The surface that this binder covered was a patch of beta strands and neighbouring loops, where hydrophobic side chains lay among polar and charged ones. It belonged to a translation elongation factor-like protein from Candidatus Acetothermia bacterium, and our sequence may represent just one domain.

Here was the target: MAHSEIEIGRVTDFFQRICVAAVKIHAGQALKVGDRICIRGPHTYIEQTVESLEVEHKAVTEVGGGSEVGLLVTLPQAEEEWPANIPRNGNTVHRIQEE

And here was the starting minibinder, 89 residues long: GNLNRPTLTFKRAEGNELFFRLRASGEVIAKAEKELASLLKKPEVVSVSIKQTGKNDYQLVVKLRDKKDAVAVAFEVGDILDPYLDKDQ

Every structure and outcome you will meet came from computer prediction, with no experiment to confirm it.

At the outset, the binder's first strand met target R17, I18, C19 and L72 through F10. Its second helix lay across target V20, S52 and E54, and its tail reached back to R17. Each design was made from the running best and compared with it.

We began in that tail with Q89N. The glutamine had rested against target R17 and hydrogen-bonded to it. The mutation was predicted to boost binding, and this became the running best. The asparagine still touched R17, although its hydrogen bond and one from the backbone of binder D86 were gone. Binder D82, meanwhile, gained a salt bridge to R17, so the shorter side chain may have let the arginine settle beside a negative charge.

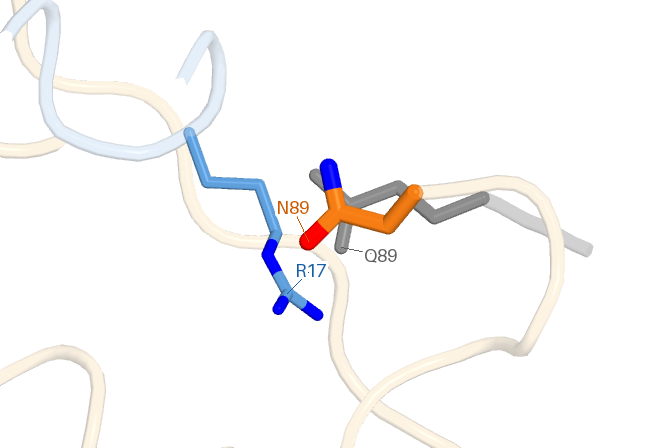
Q89N beside target R17, with the old side chain gray, the new one orange and target residues blue. Throughout, dashed lines are the polar contacts of just the one model drawn; only those that persist from model to model count as bonds in the text.

Next came L8Y, in the binder's first strand, where leucine only grazed target R17 and I18. This was predicted to diminish binding sharply. The complex could not be modelled reliably, so we had no new contacts to inspect. Perhaps the ring did not fit the space that leucine had filled.

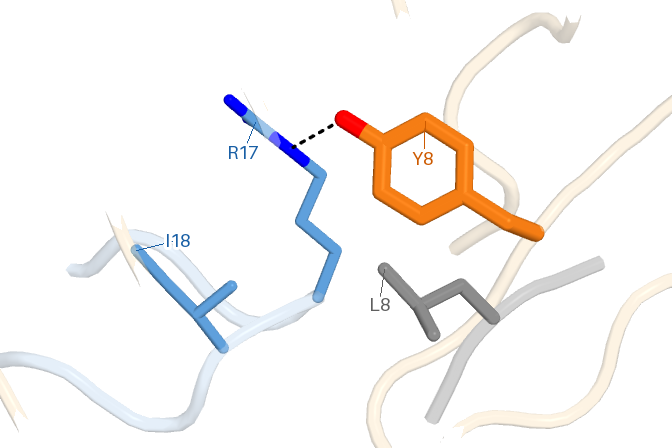
L8Y with target R17 and I18.

What about a small side chain? L8A trimmed the same leucine, with its faint contacts to target R17 and I18, down to a methyl group. Again binding was predicted to diminish greatly, and again the binder's placement was uncertain. Bulk alone, then, seemed an incomplete explanation.

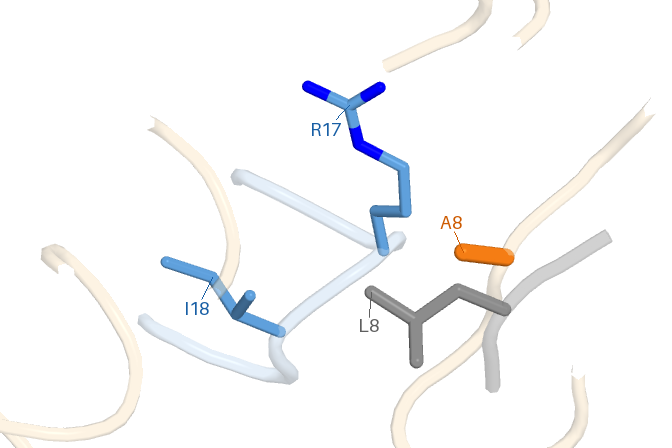
L8A with target R17 and I18.

L8E put a negative charge where that leucine had brushed target R17 and I18. It too was predicted to diminish binding severely. The glutamate only skimmed R17, forming no salt bridge, and binder L85 lost its contact with the arginine. I suspected that leucine mattered mostly for the binder's own packing.

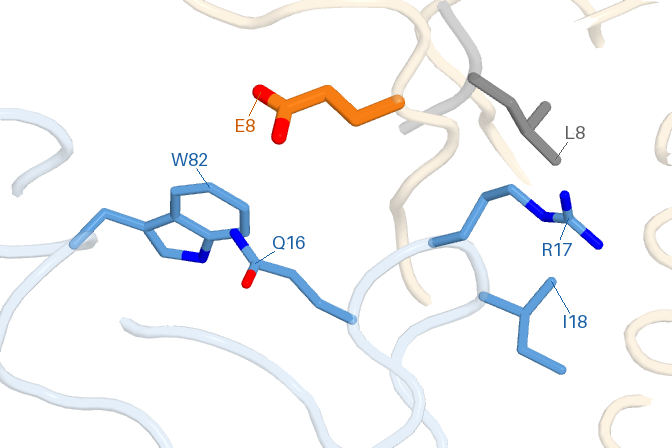
L8E among target Q16, R17, I18 and W82.

We then had T9Y and F75E together. T9, in the first strand, lightly touched target R17, while F75, in the second helix, nestled against target F15, I18, V20 and E54. The pair was predicted to diminish binding by a wide margin. Y9 remained marginal. E75 kept I18 and E54 but lost F15 and V20, and its charge sat close to the like charge of E54. Lost hydrophobic contact and repulsion were plausible causes, though neither mutation was tested alone.

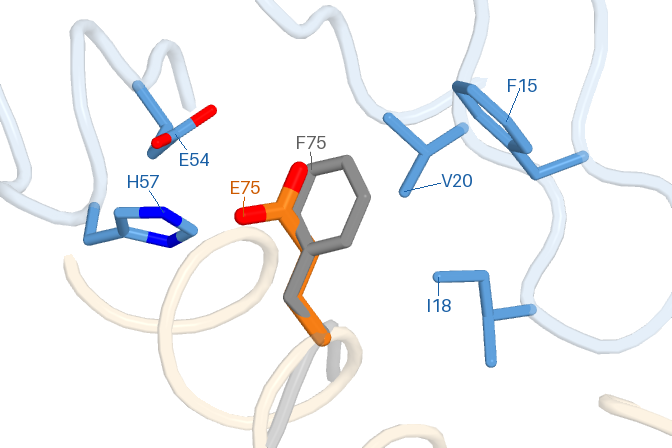
F75E with target F15, I18, V20, E54 and H57.

Another design combined F10I and L85F. Binder F10 had made a backbone-to-backbone hydrogen bond with target R17 and lain against I18, C19 and L72; L85, in the tail, had leaned on R17. Binding was predicted to diminish steeply. The isoleucine retained I18 and C19 but lost L72 and the hydrogen bond. F85 had no lasting hold on the target, although binder L8 now pressed against R17. Either mutation could have loosened this end of the interface.

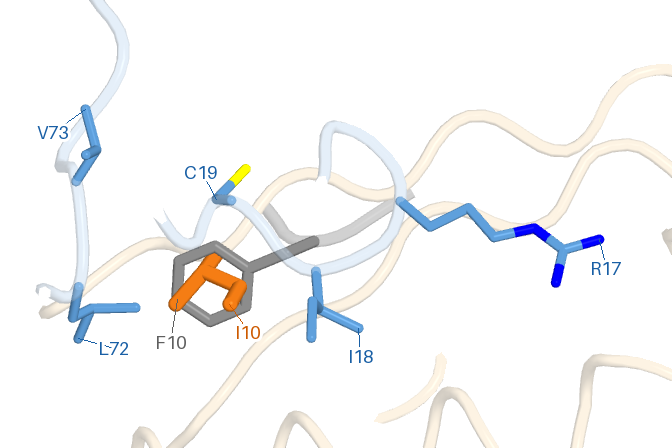
F10I with target R17, I18, C19, L72 and V73.

In the binder's second strand, F20M replaced a phenylalanine that just reached target I18. It was predicted to diminish binding drastically, and no dependable arrangement of the complex emerged. So faint an original contact could hardly explain that; the ring may have been supporting the binder's fold.

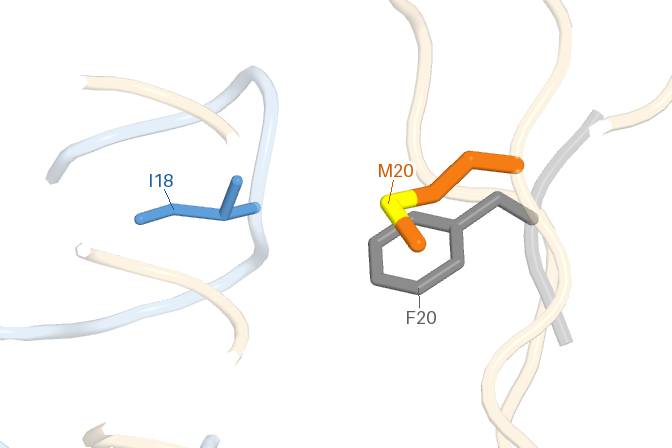
F20M near target I18.

F20Y kept that ring at the fringe of target I18 and added a hydroxyl. This was predicted to diminish binding as well, though less severely. The tyrosine grazed target R17 and I18 without gaining a hydrogen bond, so its polar tip may have been poorly accommodated.

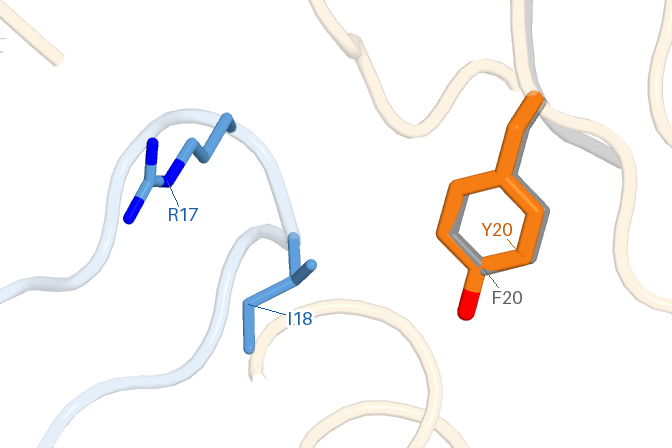
F20Y near target R17 and I18.

Back in the second helix came V71T. The valine sat among target V20, S52, E54, G70, L71 and L72, and its backbone hydrogen-bonded to S52. The mutation was predicted to boost binding greatly, giving us a new running best. Threonine kept all of this except the nonpolar contact with L72, and added hydrogen bonds to the S52 side chain and the backbones of S52 and L72. Threonine has nearly the shape of valine, with a hydroxyl in place of a methyl, so it probably satisfied polar groups on the target's strands while still filling the site.

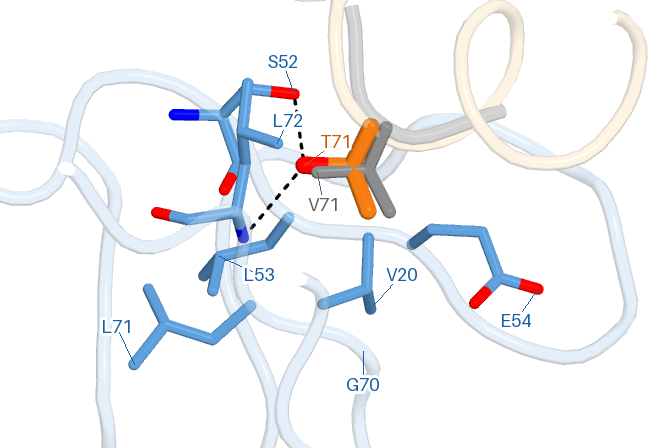
V71T among target V20, S52, L53, E54, G70, L71 and L72.

On that background we looked at K68A with L85A. The lysine, in the second helix, skirted target E51, S52, L53 and A59, and the tail's leucine rested on R17. Together they were predicted to diminish binding. A68 made a backbone hydrogen bond to S52, but A85 scarcely reached R17, and binder N89 lost its contact there too. A less enclosed arginine may have been the cost, though the two mutations could not be separated.

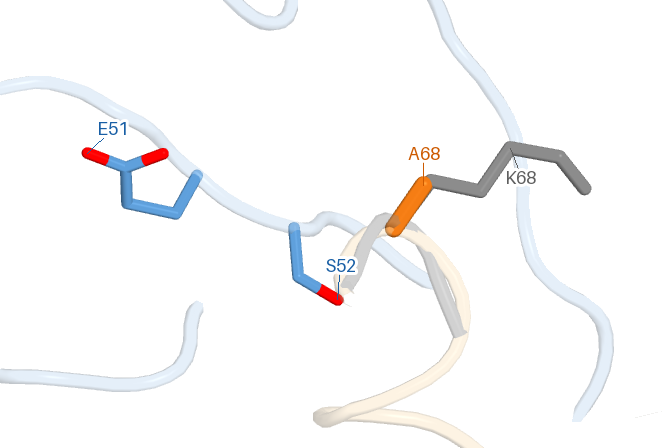
K68A beside target E51 and S52.

G54A changed a glycine in the binder's third strand that had no consistent contact with the target. Binding was predicted to stay about the same. The alanine made no such contact either, and its methyl was apparently tolerated.

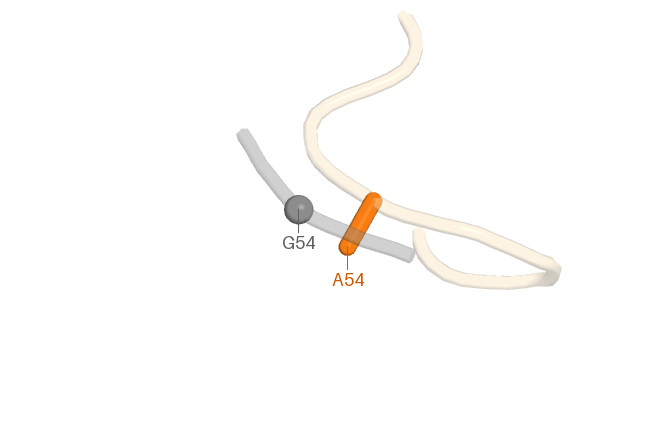
G54A, with no target residue near enough to be drawn.

With F20L we returned to the binder phenylalanine that brushed target I18. The mutation was predicted to diminish binding, and the leucine had no regular contact with the target. Methionine, tyrosine and leucine had all fallen short, suggesting that this position suited an unmodified aromatic ring.

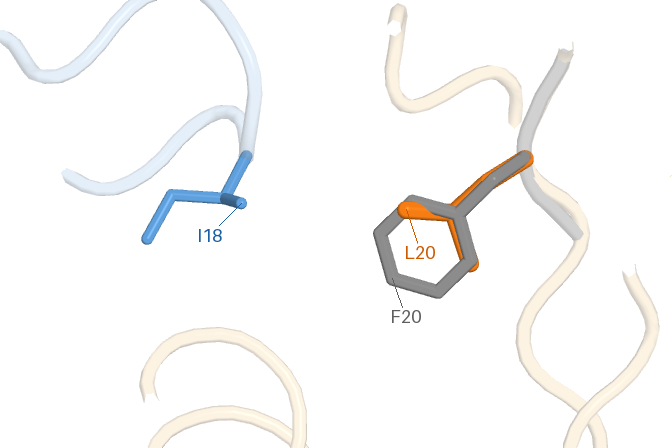
F20L near target I18.

Then G78S was paired with N89Q, which restored the original tail. The glycine, in the second helix, had hardly touched target I18, and the asparagine had lain against R17. Predicted binding was essentially unchanged. S78 and binder A74 now both met I18. Binder Q89 and D86 recovered their hydrogen bonds to R17, while D82 lost its salt bridge. Gains and losses may have cancelled, and we kept neither mutation.

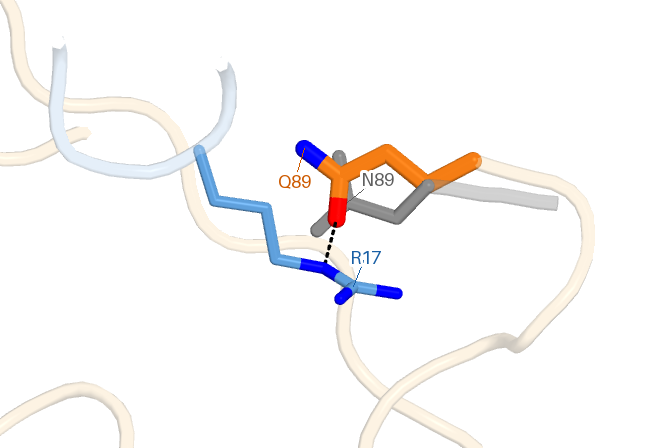
N89Q beside target R17.

L8I exchanged the first strand's leucine, still only glancing off target R17 and I18, for its isomer. It was predicted to diminish binding heavily. Isoleucine actually sat more firmly against R17, and binder K67 added contact with target E51, although binder N89 lost R17. These shifts did little to explain the result. With larger, smaller, charged and differently branched replacements all faring badly, leucine's particular shape seemed to matter, perhaps inside the binder itself.

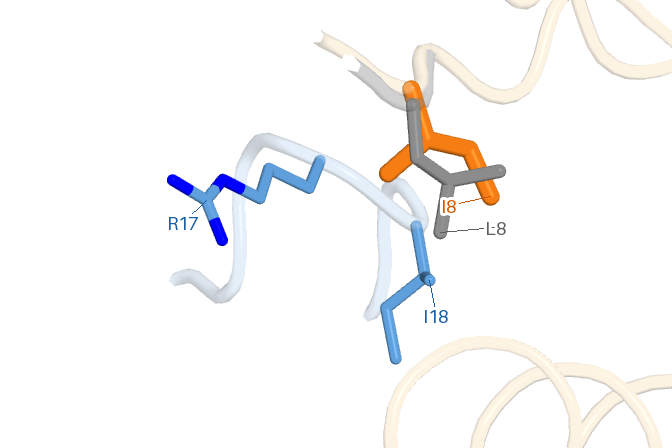
L8I with target R17 and I18.

P6I and N56Y altered binder loop residues that had no stable contact with the target. They were predicted to leave binding roughly where it was, and neither new side chain engaged the target. Elsewhere, binder L8 met target R17, binder A72 met target K58, and a backbone hydrogen bond from binder D86 to R17 replaced the D82 salt bridge. Evidently contacts could shuffle without much net effect.

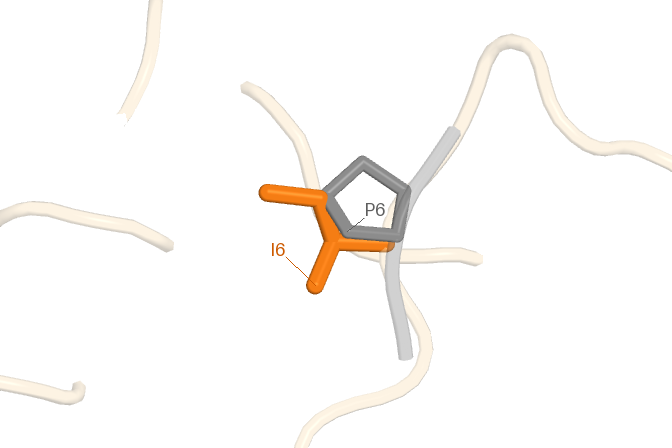
P6I, with no target residue within drawing range.

K68L then arrived with G78S, both in the second helix. The lysine had loosely bordered target E51, S52, L53 and A59, and the glycine had skimmed I18. This design was predicted to boost binding and became the running best. L68 reached the hydrophobic target V33 and made a backbone hydrogen bond to S52, while S78 lay against I18 and hydrogen-bonded to R17. Binder A72, A74 and F75 gained contacts with target K58, I18 and H57 respectively, although binder T71 lost its bond to the backbone of target L72. The helix seemed more fully seated, but neither mutation could claim the credit alone.

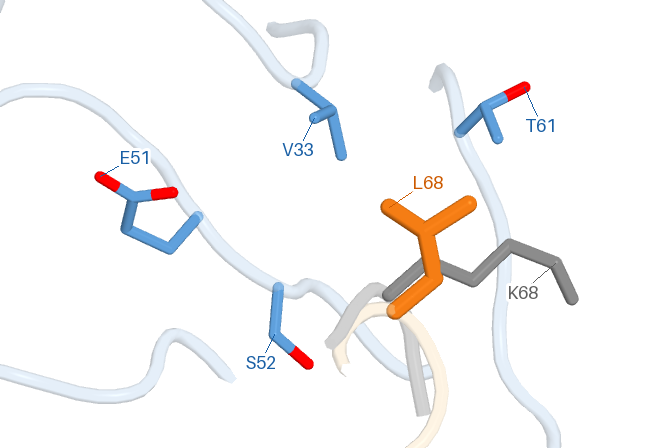
K68L with target V33, E51, S52 and T61.

Next door, K67Y replaced a binder lysine that formed a salt bridge with target E51. Binding was predicted to change little, so the running best stood. The tyrosine lay against E51 instead. Binder L68 reached target T61, binder A72 met target E54, and binder T71 regained its bond to the backbone of target L72, which together may have offset the lost charge pair.

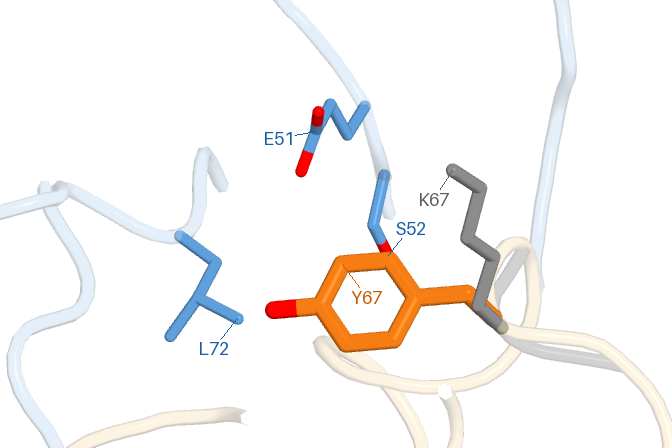
K67Y with target E51, S52 and L72.

The best design overall therefore carried Q89N, V71T, K68L and G78S. Compared with the start, it was predicted to boost binding greatly, and its interface was modelled with confidence.

Here was its sequence: GNLNRPTLTFKRAEGNELFFRLRASGEVIAKAEKELASLLKKPEVVSVSIKQTGKNDYQLVVKLRDKLDATAVAFEVSDILDPYLDKDN

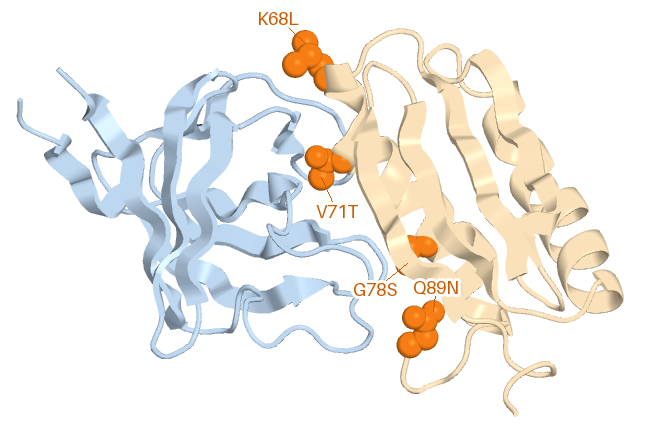
The whole final complex, with the target pale blue, the binder pale orange and side chains that differ from the start as orange spheres.

So what did this target want? The predictions favored a helix anchored at target S52 by the backbones of binder residues 68, 70 and 71, with threonine at 71 supplying both a snug fit and a hydroxyl. They favored phenylalanine at binder 10, against target I18, C19 and L72, and at 75, over target F15, I18, V20, E54 and H57, although both were only ever replaced alongside another mutation. Leucine at 68, reaching target V33, and serine at 78, beside target I18 and R17, were favored as a pair.

Target R17 was best served by a mixed surround: the backbone of binder F10, the hydroxyl of S78, the charge of D82, the nonpolar L85 and a short asparagine at 89, whose backbone hydrogen-bonded to it in the final model. At the rim, binder K11 and K67 paired with target E79 and E51, though tyrosine did about as well at 67.

The predictions argued against an acidic side chain at binder 75, next to target E54, and against stripping contacts from target R17. They also argued against replacing binder L8 or F20, where every substitution tried was predicted to diminish binding even though those residues scarcely met the target.